The antibody Fv covered a patch of helices, strands and loops on an ArsR family transcriptional regulator from the Asgard group, a surface that mixed aromatic and aliphatic side chains with lysines and acidic residues. Structures and binding changes alike were computed, not measured, and reflect how a predictive model judged each variant's interface.

Target sequence: MFEKLSKEDFKFFLLNSKKEISYIFGILDDREALDVISFLFYEPSNFKTLKAEFTHIDKNKLSSYLSNFWDFGIIEINIHDKYQITKTGKKFFQLTIQLVVESLMSHEITDEKMRKILVQKVGEKELKQFKKERQENKAKGIQLSMIRI

Starting Fv: VH: EVQLQESGPSLVKPSQTLSLTCSVTGDSIEYRLWSWIRKFPGNKLEYMGYIYFDKPYVYHPSLKSRISITRDTSKNQHYLQLSSVTTEDTATYYCANYLLEYWGEGTLVTVSA VL: DIVLTQSPATLSVTPGDSVSLSCRASQSVSDRLHWYQQKSHESPRLLIKYTDYLESGIPSRFSGSGSGTDFTLSINSVETEDFGMYFCQQNYRRRSTFGGGTKLEIK

A model of the two together, with the target as the first chain:
Amino acid sequence: MFEKLSKEDFKFFLLNSKKEISYIFGILDDREALDVISFLFYEPSNFKTLKAEFTHIDKNKLSSYLSNFWDFGIIEINIHDKYQITKTGKKFFQLTIQLVVESLMSHEITDEKMRKILVQKVGEKELKQFKKERQENKAKGIQLSMIRI
Amino acid sequence: EVQLQESGPSLVKPSQTLSLTCSVTGDSIEYRLWSWIRKFPGNKLEYMGYIYFDKPYVYHPSLKSRISITRDTSKNQHYLQLSSVTTEDTATYYCANYLLEYWGEGTLVTVSA
Amino acid sequence: DIVLTQSPATLSVTPGDSVSLSCRASQSVSDRLHWYQQKSHESPRLLIKYTDYLESGIPSRFSGSGSGTDFTLSINSVETEDFGMYFCQQNYRRRSTFGGGTKLEIK
Repeated sequence: MFEKLSKEDFKFFLLNSKKEISYIFGILDDREALDVISFLFYEPSNFKTLKAEFTHIDKNKLSSYLSNFWDFGIIEINIHDKYQITKTGKKFFQLTIQLVVESLMSHEITDEKMRKILVQKVGEKELKQFKKERQENKAKGIQLSMIRI
Repeated sequence: EVQLQESGPSLVKPSQTLSLTCSVTGDSIEYRLWSWIRKFPGNKLEYMGYIYFDKPYVYHPSLKSRISITRDTSKNQHYLQLSSVTTEDTATYYCANYLLEYWGEGTLVTVSA
Repeated sequence: DIVLTQSPATLSVTPGDSVSLSCRASQSVSDRLHWYQQKSHESPRLLIKYTDYLESGIPSRFSGSGSGTDFTLSINSVETEDFGMYFCQQNYRRRSTFGGGTKLEIK
């Protein structure tokens, strides 16, 4: 459905999602929030475990992060009564990483550790193919290609 | 093992506020989500809402304006307040965890003049 | 809201019969459908969670099946202690709802 949005529908959706957009960028700009999400991405955990893992985060602040993640559908409780990232949350971060990768490949200057991770994660052959496809798409005015992560 | 027990008045007059307490033993309420459910005469169950940290979640339009769910972590208790009650609020009230695995014994509340 | 319709409303059986209780959702709830038993003057008891996961301590004659919108609770060889109310419950979108219940009674 969204892949076939009209210009008017796209503008309407974008402008009427300001709260959600602001929340998402707030998470991306908050290192502590990203640390908690990154941990939960690989290890479903209850609050007691998270508190023990993140002793440097105030208990009330950790509660606030989890409450906000809950409200925006980033986390859920699994059958074992542990927090885990939702399918929506996983897709959100996969798309975010893809945008970061594309941005880094568009610019000359990049963090050397980040560049090394990109080569390792994606592979040099896939990176060259992505650059080739993006140049061809840009010349044709086609929407961005996605990197498989 | 988690145990829950409801307490509060068994009789409430119309237009008053129904106030119930759920006392929890065997775990801290601070770290979990806690639910309120009621069963009407005629065996109909209604999920009323839950509390996550200090934030209540109530979705039923008929309850949204009348319900307050709160907690006190120092007492390991969470609370239900239902304002402006009518005879239609006569029910057995249960507290439970979010996943509805552990239930209190339930408390019958009758709304009658 | 997601409406759960249980059928039949009442099911009269003889001990030893095998029965199936239906729960139909107004829209998909994925596998987030759970079954409870409630006997007179008791609290509800979780029987089956996530469609087909038998809760610890529940007899193996109980089983669940289904997906999406159509779910079934099966009792193989009903015993006298099985009579009572049975409810389905969904929590797919955090807006938890219950079905109207099926009364299982002795014929």

Numbering ran sequentially along each chain, with no antibody scheme. The heavy-chain loops met target F47, W70, I77 and their neighbours, while the light chain mainly covered target E76 and I79. Each mutant was built on and compared with the template, the best design up to that point.

The first mutant combined heavy-chain E30->D in CDR-H1 and K55->Y in CDR-H2. The original residues formed salt bridges with target K59 and D71, respectively. Predicted affinity was far lower, and the starting Fv remained the template. The complex could not be modelled reliably, so the effects of shortening the acid and removing the positive charge could not be traced.

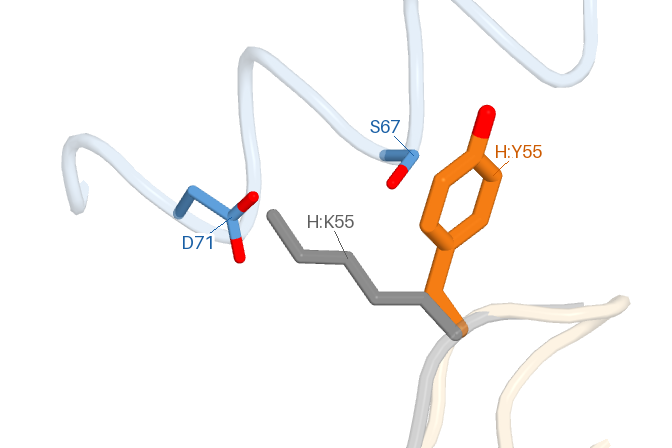
Heavy-chain K55->Y overlaid on the template's pose near target S67 and D71, with the old side chain gray, the new one orange and target residues blue. Each close-up shows one of several predicted models, with close polar atoms joined by dashes; some don't hold up in repeat predictions, and the text doesn't count them.

Heavy-chain Y31->F removed the hydroxyl from a CDR-H1 ring that rested against target F47. Predicted affinity was essentially unchanged, and the mutation was not kept. The phenylalanine touched target F47 and K48, suggesting that the hydroxyl had contributed little.

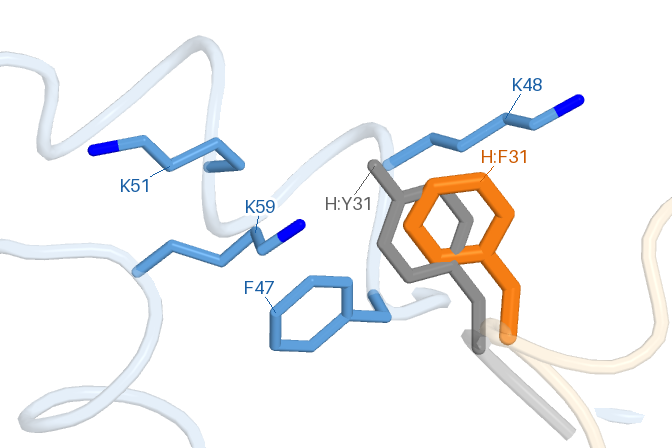
Heavy-chain Y31->F beside target F47, K48, K51 and K59.

Heavy-chain Y50->N and F53->P came together in CDR-H2. The tyrosine lay against target W70 and hydrogen-bonded to it, while the phenylalanine nestled among target F47, S63 and L66. This mutant was expected to be a much weaker binder and was dropped. No dependable placement emerged. Losing either ring could have been responsible, as could proline's constraint on the loop.

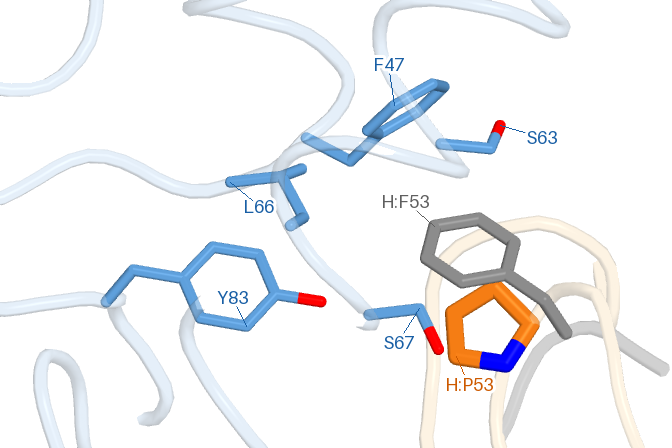
Heavy-chain F53->P overlaid on the template's pose near target F47, S63 and L66.

Heavy-chain Y31->D was paired with light-chain S30->D in CDR-L1. The tyrosine contacted target F47, whereas the serine had no lasting target contact. Predicted affinity was higher, and this mutant became the template. Heavy-chain D31 lay against target K48, hydrogen-bonded to its backbone and formed a salt bridge with target K51, while heavy-chain E30 settled against target F47. Light-chain D30 only grazed target K87. A small polar residue seemed to suit this lysine-rich edge, although neither mutation was tested alone.

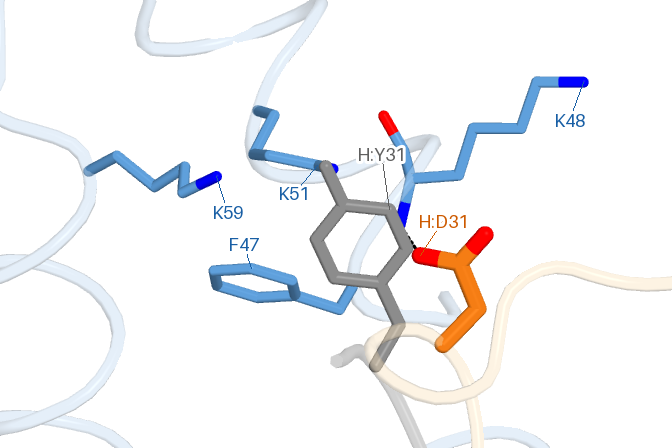
Heavy-chain Y31->D with target F47, K48, K51 and K59.

The next mutant carried heavy-chain R32->N in CDR-H1 and light-chain R94->W in CDR-L3. The heavy-chain arginine formed a salt bridge with target D81. The light-chain arginine leaned on target W70 and hydrogen-bonded to the backbone of target W70 and I75. A weaker binder was predicted, so the template stood. The asparagine scarcely reached target D81, and the tryptophan found no stable partner. Losing either arginine's polar interactions could have explained the decline.

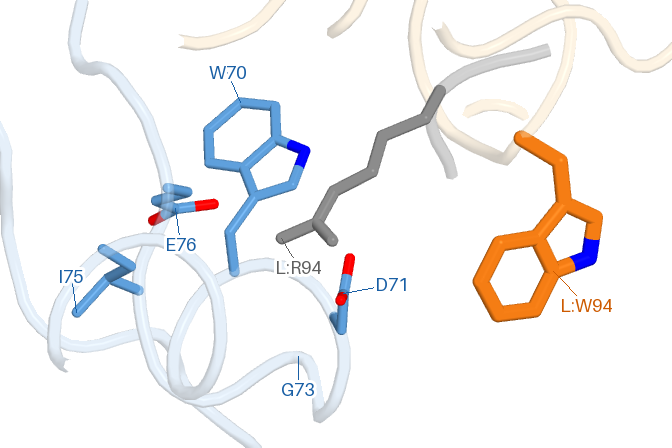
Light-chain R94->W near target W70, I75 and E76.

Heavy-chain L33->A shortened a CDR-H1 side chain that touched target W70, I77 and Y83. Predicted affinity stayed about level, and leucine was retained. Alanine only brushed target I77, while heavy-chain Y57 gained contact with target D71. The contacts did not clearly explain why the lost packing cost so little.

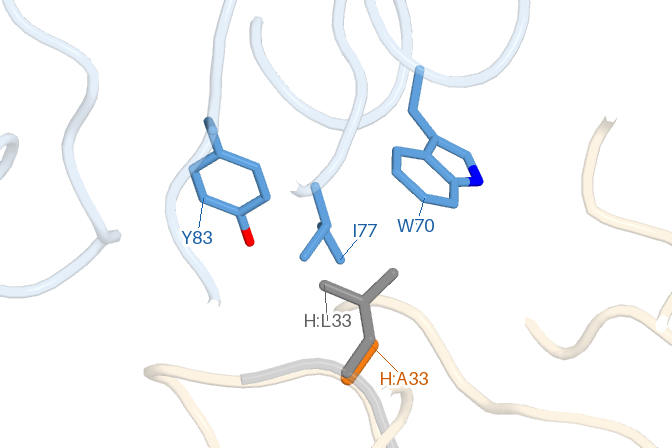
Heavy-chain L33->A facing target W70, I77 and Y83.

In CDR-H3, heavy-chain L99->F enlarged a residue seated against target I77 and D81. Predicted affinity fell steeply, and the mutation was discarded. The ring touched only target I77. Heavy-chain L33 also lost contact with target I77 and Y83, and heavy-chain D31 lost its backbone hydrogen bond to target K48. The extra bulk may have unsettled the neighbouring loop.

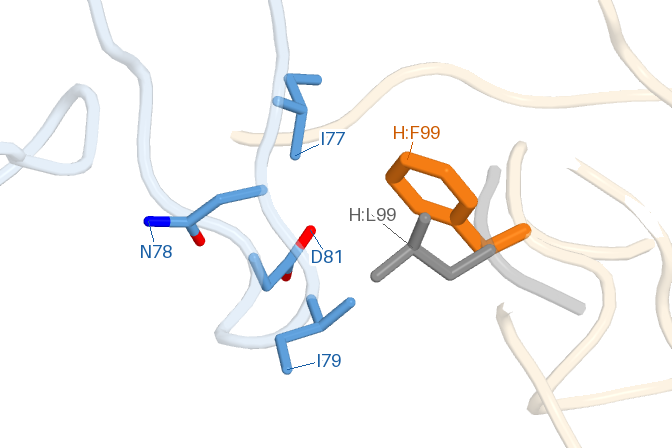
Heavy-chain L99->F beside target I77, N78, I79 and D81.

Heavy-chain E30->Q neutralized a glutamate that, in this template, rested on target F47 and formed salt bridges with target K51 and K59. The mutant was expected to be a weaker binder and was set aside. Glutamine made only glancing contact with target K59. Because the side chains are similar in size, the missing negative charge was the likely cause.

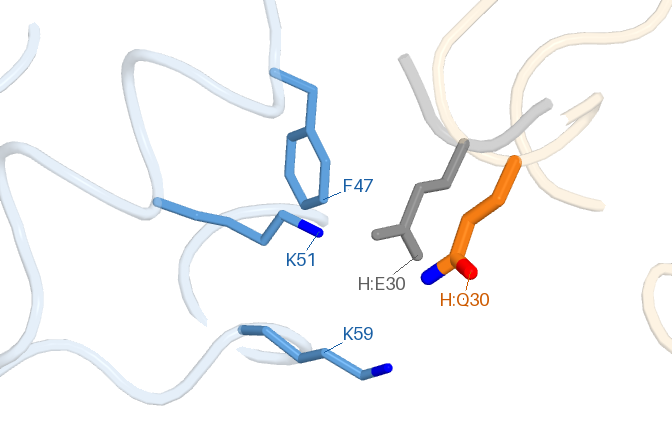
Heavy-chain E30->Q with target F47, K51 and K59.

Heavy-chain F53->E put an acid in place of the ring lying among target F47, S63 and L66. Predicted affinity was much lower, and phenylalanine stayed. With no trustworthy model of the complex, new contacts could not be assigned. A carboxylate is costly to strip of water and probably suited this largely nonpolar site poorly.

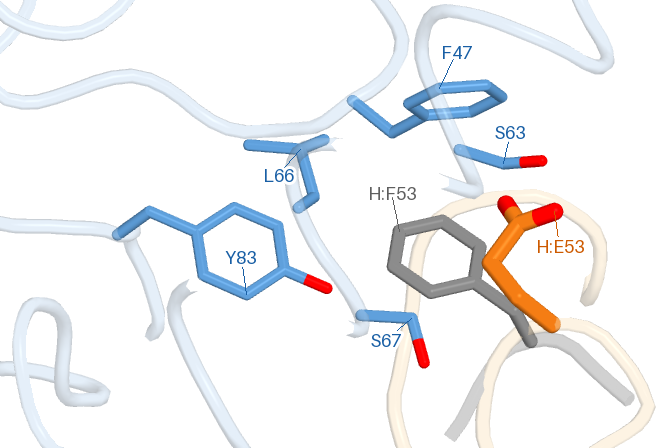
Heavy-chain F53->E overlaid on the template's pose near target F47, S63 and L66.

Heavy-chain Y52->L replaced a CDR-H2 ring that touched target S67 and W70. This mutant was expected to be a stronger binder and became the template. Leucine fitted against target W70 and Y83, and heavy-chain Y57 gained contact with target D71. The compact hydrophobic side chain may have nested better against the target's rings, outweighing the loss of the heavy-chain D31 salt bridge to target K51 and the heavy-chain K55 hydrogen bond to target S67.

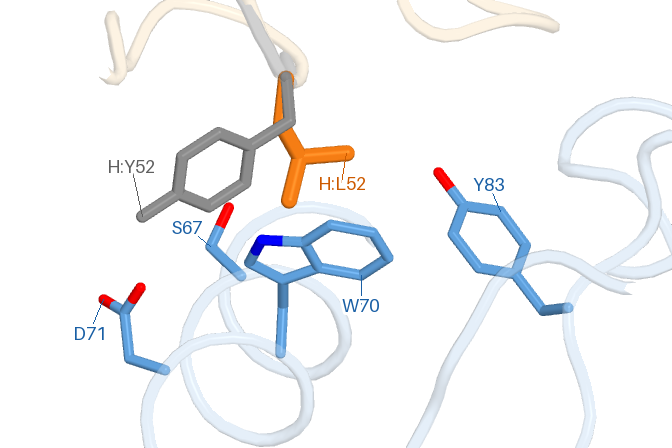
Heavy-chain Y52->L among target S67, W70, D71 and Y83.

Heavy-chain F53->K was combined with heavy-chain Y98->I in CDR-H3. The phenylalanine contacted target F47, S63 and L66, and the tyrosine contacted target W70 and I77. Predicted affinity dropped sharply, leaving the template unchanged. Lysine still touched target S63 and hydrogen-bonded to the backbone of target N60, but had left target F47 and L66. Isoleucine kept the tyrosine's partners. That pointed toward lost hydrophobic packing at heavy-chain position 53, without excluding a cost from the other mutation.

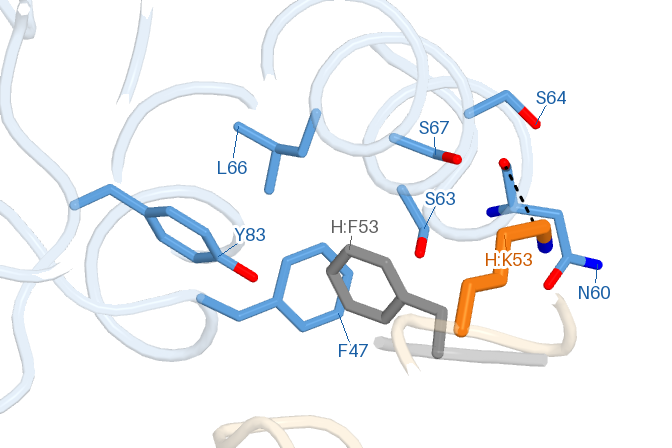
Heavy-chain F53->K near target F47, N60, S63 and L66.

Heavy-chain E30->D, now on its own, shortened the acid that touched target F47 and paired with target K51 and K59. Predicted affinity hardly moved, and glutamate was kept. Aspartate stayed against target F47 but formed no salt bridges. Set beside the glutamine result, this suggested that negative charge near the lysines mattered more than direct pairing. It also cast suspicion on heavy-chain K55->Y in the first mutant, although the template had since changed.

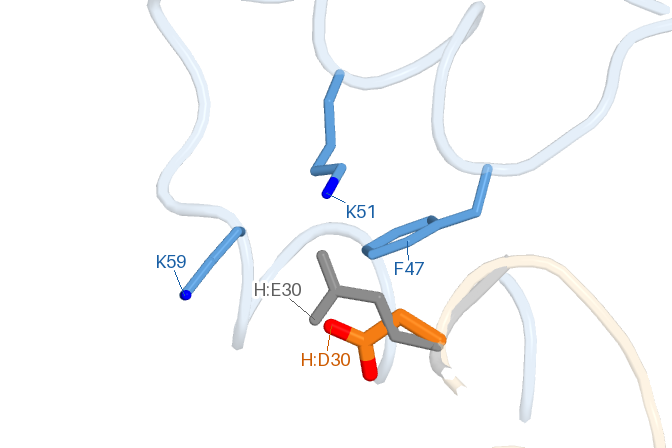
Heavy-chain E30->D with target F47, K51 and K59.

Heavy-chain D31->N removed the charge from a residue that lay against target K48 and hydrogen-bonded to its backbone. The mutant was expected to bind about as well as the template and was not adopted. Asparagine preserved those interactions, so a small hydrogen-bonding side chain appeared sufficient here.

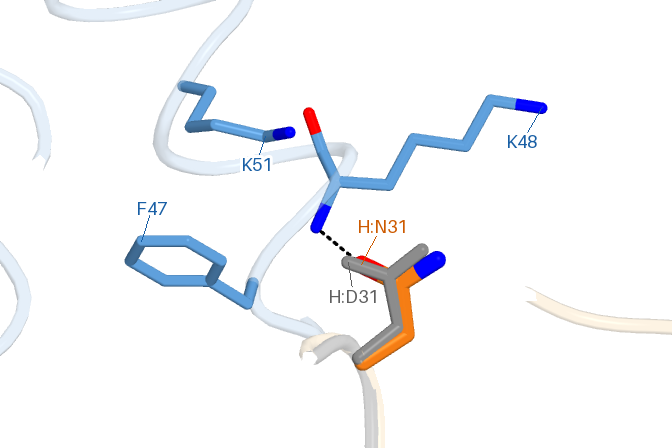
Heavy-chain D31->N beside target F47, K48 and K51.

Heavy-chain R32->L exchanged the salt-bridge partner of target D81 for a nonpolar residue. Predicted affinity was lower, and arginine remained. Leucine still reached target D81, but simple contact apparently could not replace a complementary charge.

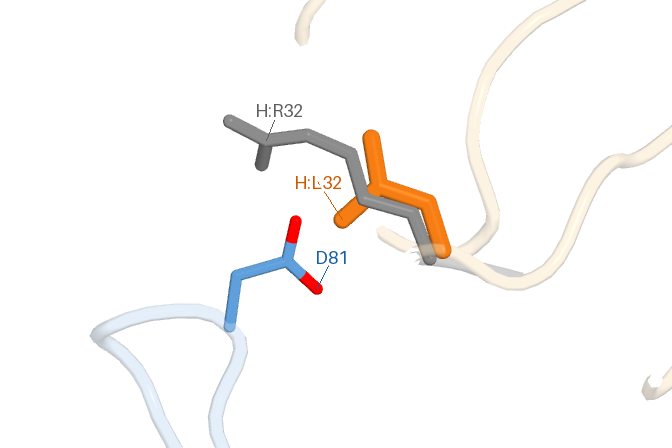
Heavy-chain R32->L next to target D81.

Heavy-chain R32->I came with heavy-chain N97->M in CDR-H3. Both original residues engaged target D81, arginine through a salt bridge and asparagine through a hydrogen bond. The pair gave a predicted weaker binder and was not carried forward. Isoleucine lay against target D81, which methionine hardly reached. The acid was probably left short of polar partners, though each mutation's share was unresolved.

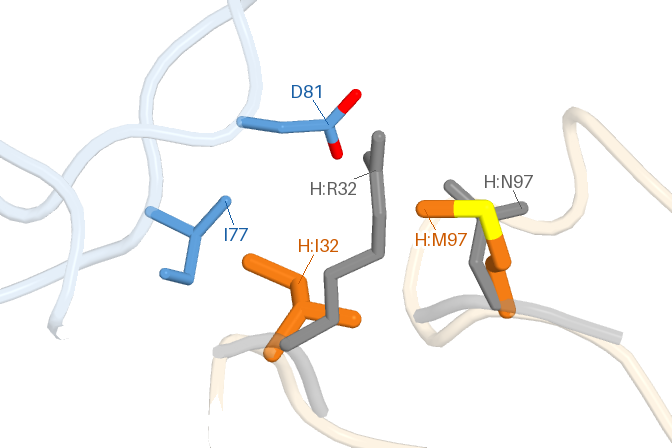
Heavy-chain R32->I and N97->M near target I77 and D81.

The best design overall carried heavy-chain Y31->D and Y52->L together with light-chain S30->D. Its predicted affinity was far higher than that of the starting Fv, and its interface was modelled with confidence.

Final Fv: VH: EVQLQESGPSLVKPSQTLSLTCSVTGDSIEDRLWSWIRKFPGNKLEYMGYILFDKPYVYHPSLKSRISITRDTSKNQHYLQLSSVTTEDTATYYCANYLLEYWGEGTLVTVSA VL: DIVLTQSPATLSVTPGDSVSLSCRASQSVDDRLHWYQQKSHESPRLLIKYTDYLESGIPSRFSGSGSGTDFTLSINSVETEDFGMYFCQQNYRRRSTFGGGTKLEIK

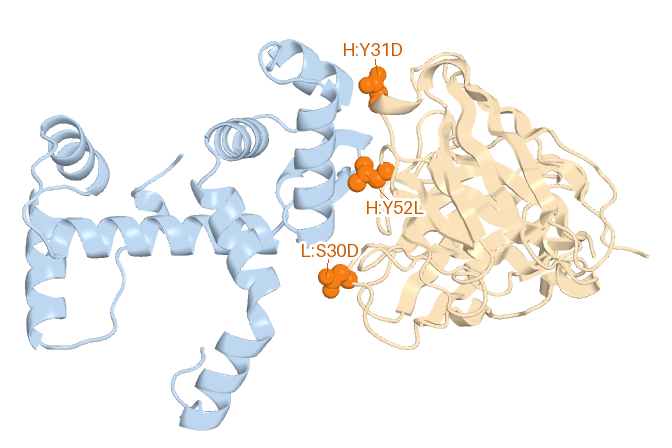
The final complex, with the target pale blue, the Fv pale orange and the side chains that differ from the start as orange spheres.

The predictions favored a well-fitted hydrophobic centre. On the heavy chain, that meant F53 against target F47 and L66, L52 against target W70 and Y83, and L99 against target I77. Leucine outperformed the aromatic alternative at heavy-chain positions 52 and 99, while position 33 tolerated alanine.

Around that centre, they favored complementary polar side chains: an acid at heavy-chain position 30 near target K51 and K59, aspartate or asparagine at heavy-chain position 31 for the backbone of target K48, and heavy-chain R32 opposite target D81. Heavy-chain Y50, K55, N97 and Y98 and light-chain R94 also looked worth keeping, although they were changed only in double mutants. The separate value of light-chain D30 remained unknown.

The heavy-chain changes to avoid, according to the predictions, were a charged residue or probably proline at position 53, phenylalanine's bulk at 99, and loss of charge at 30 or 32.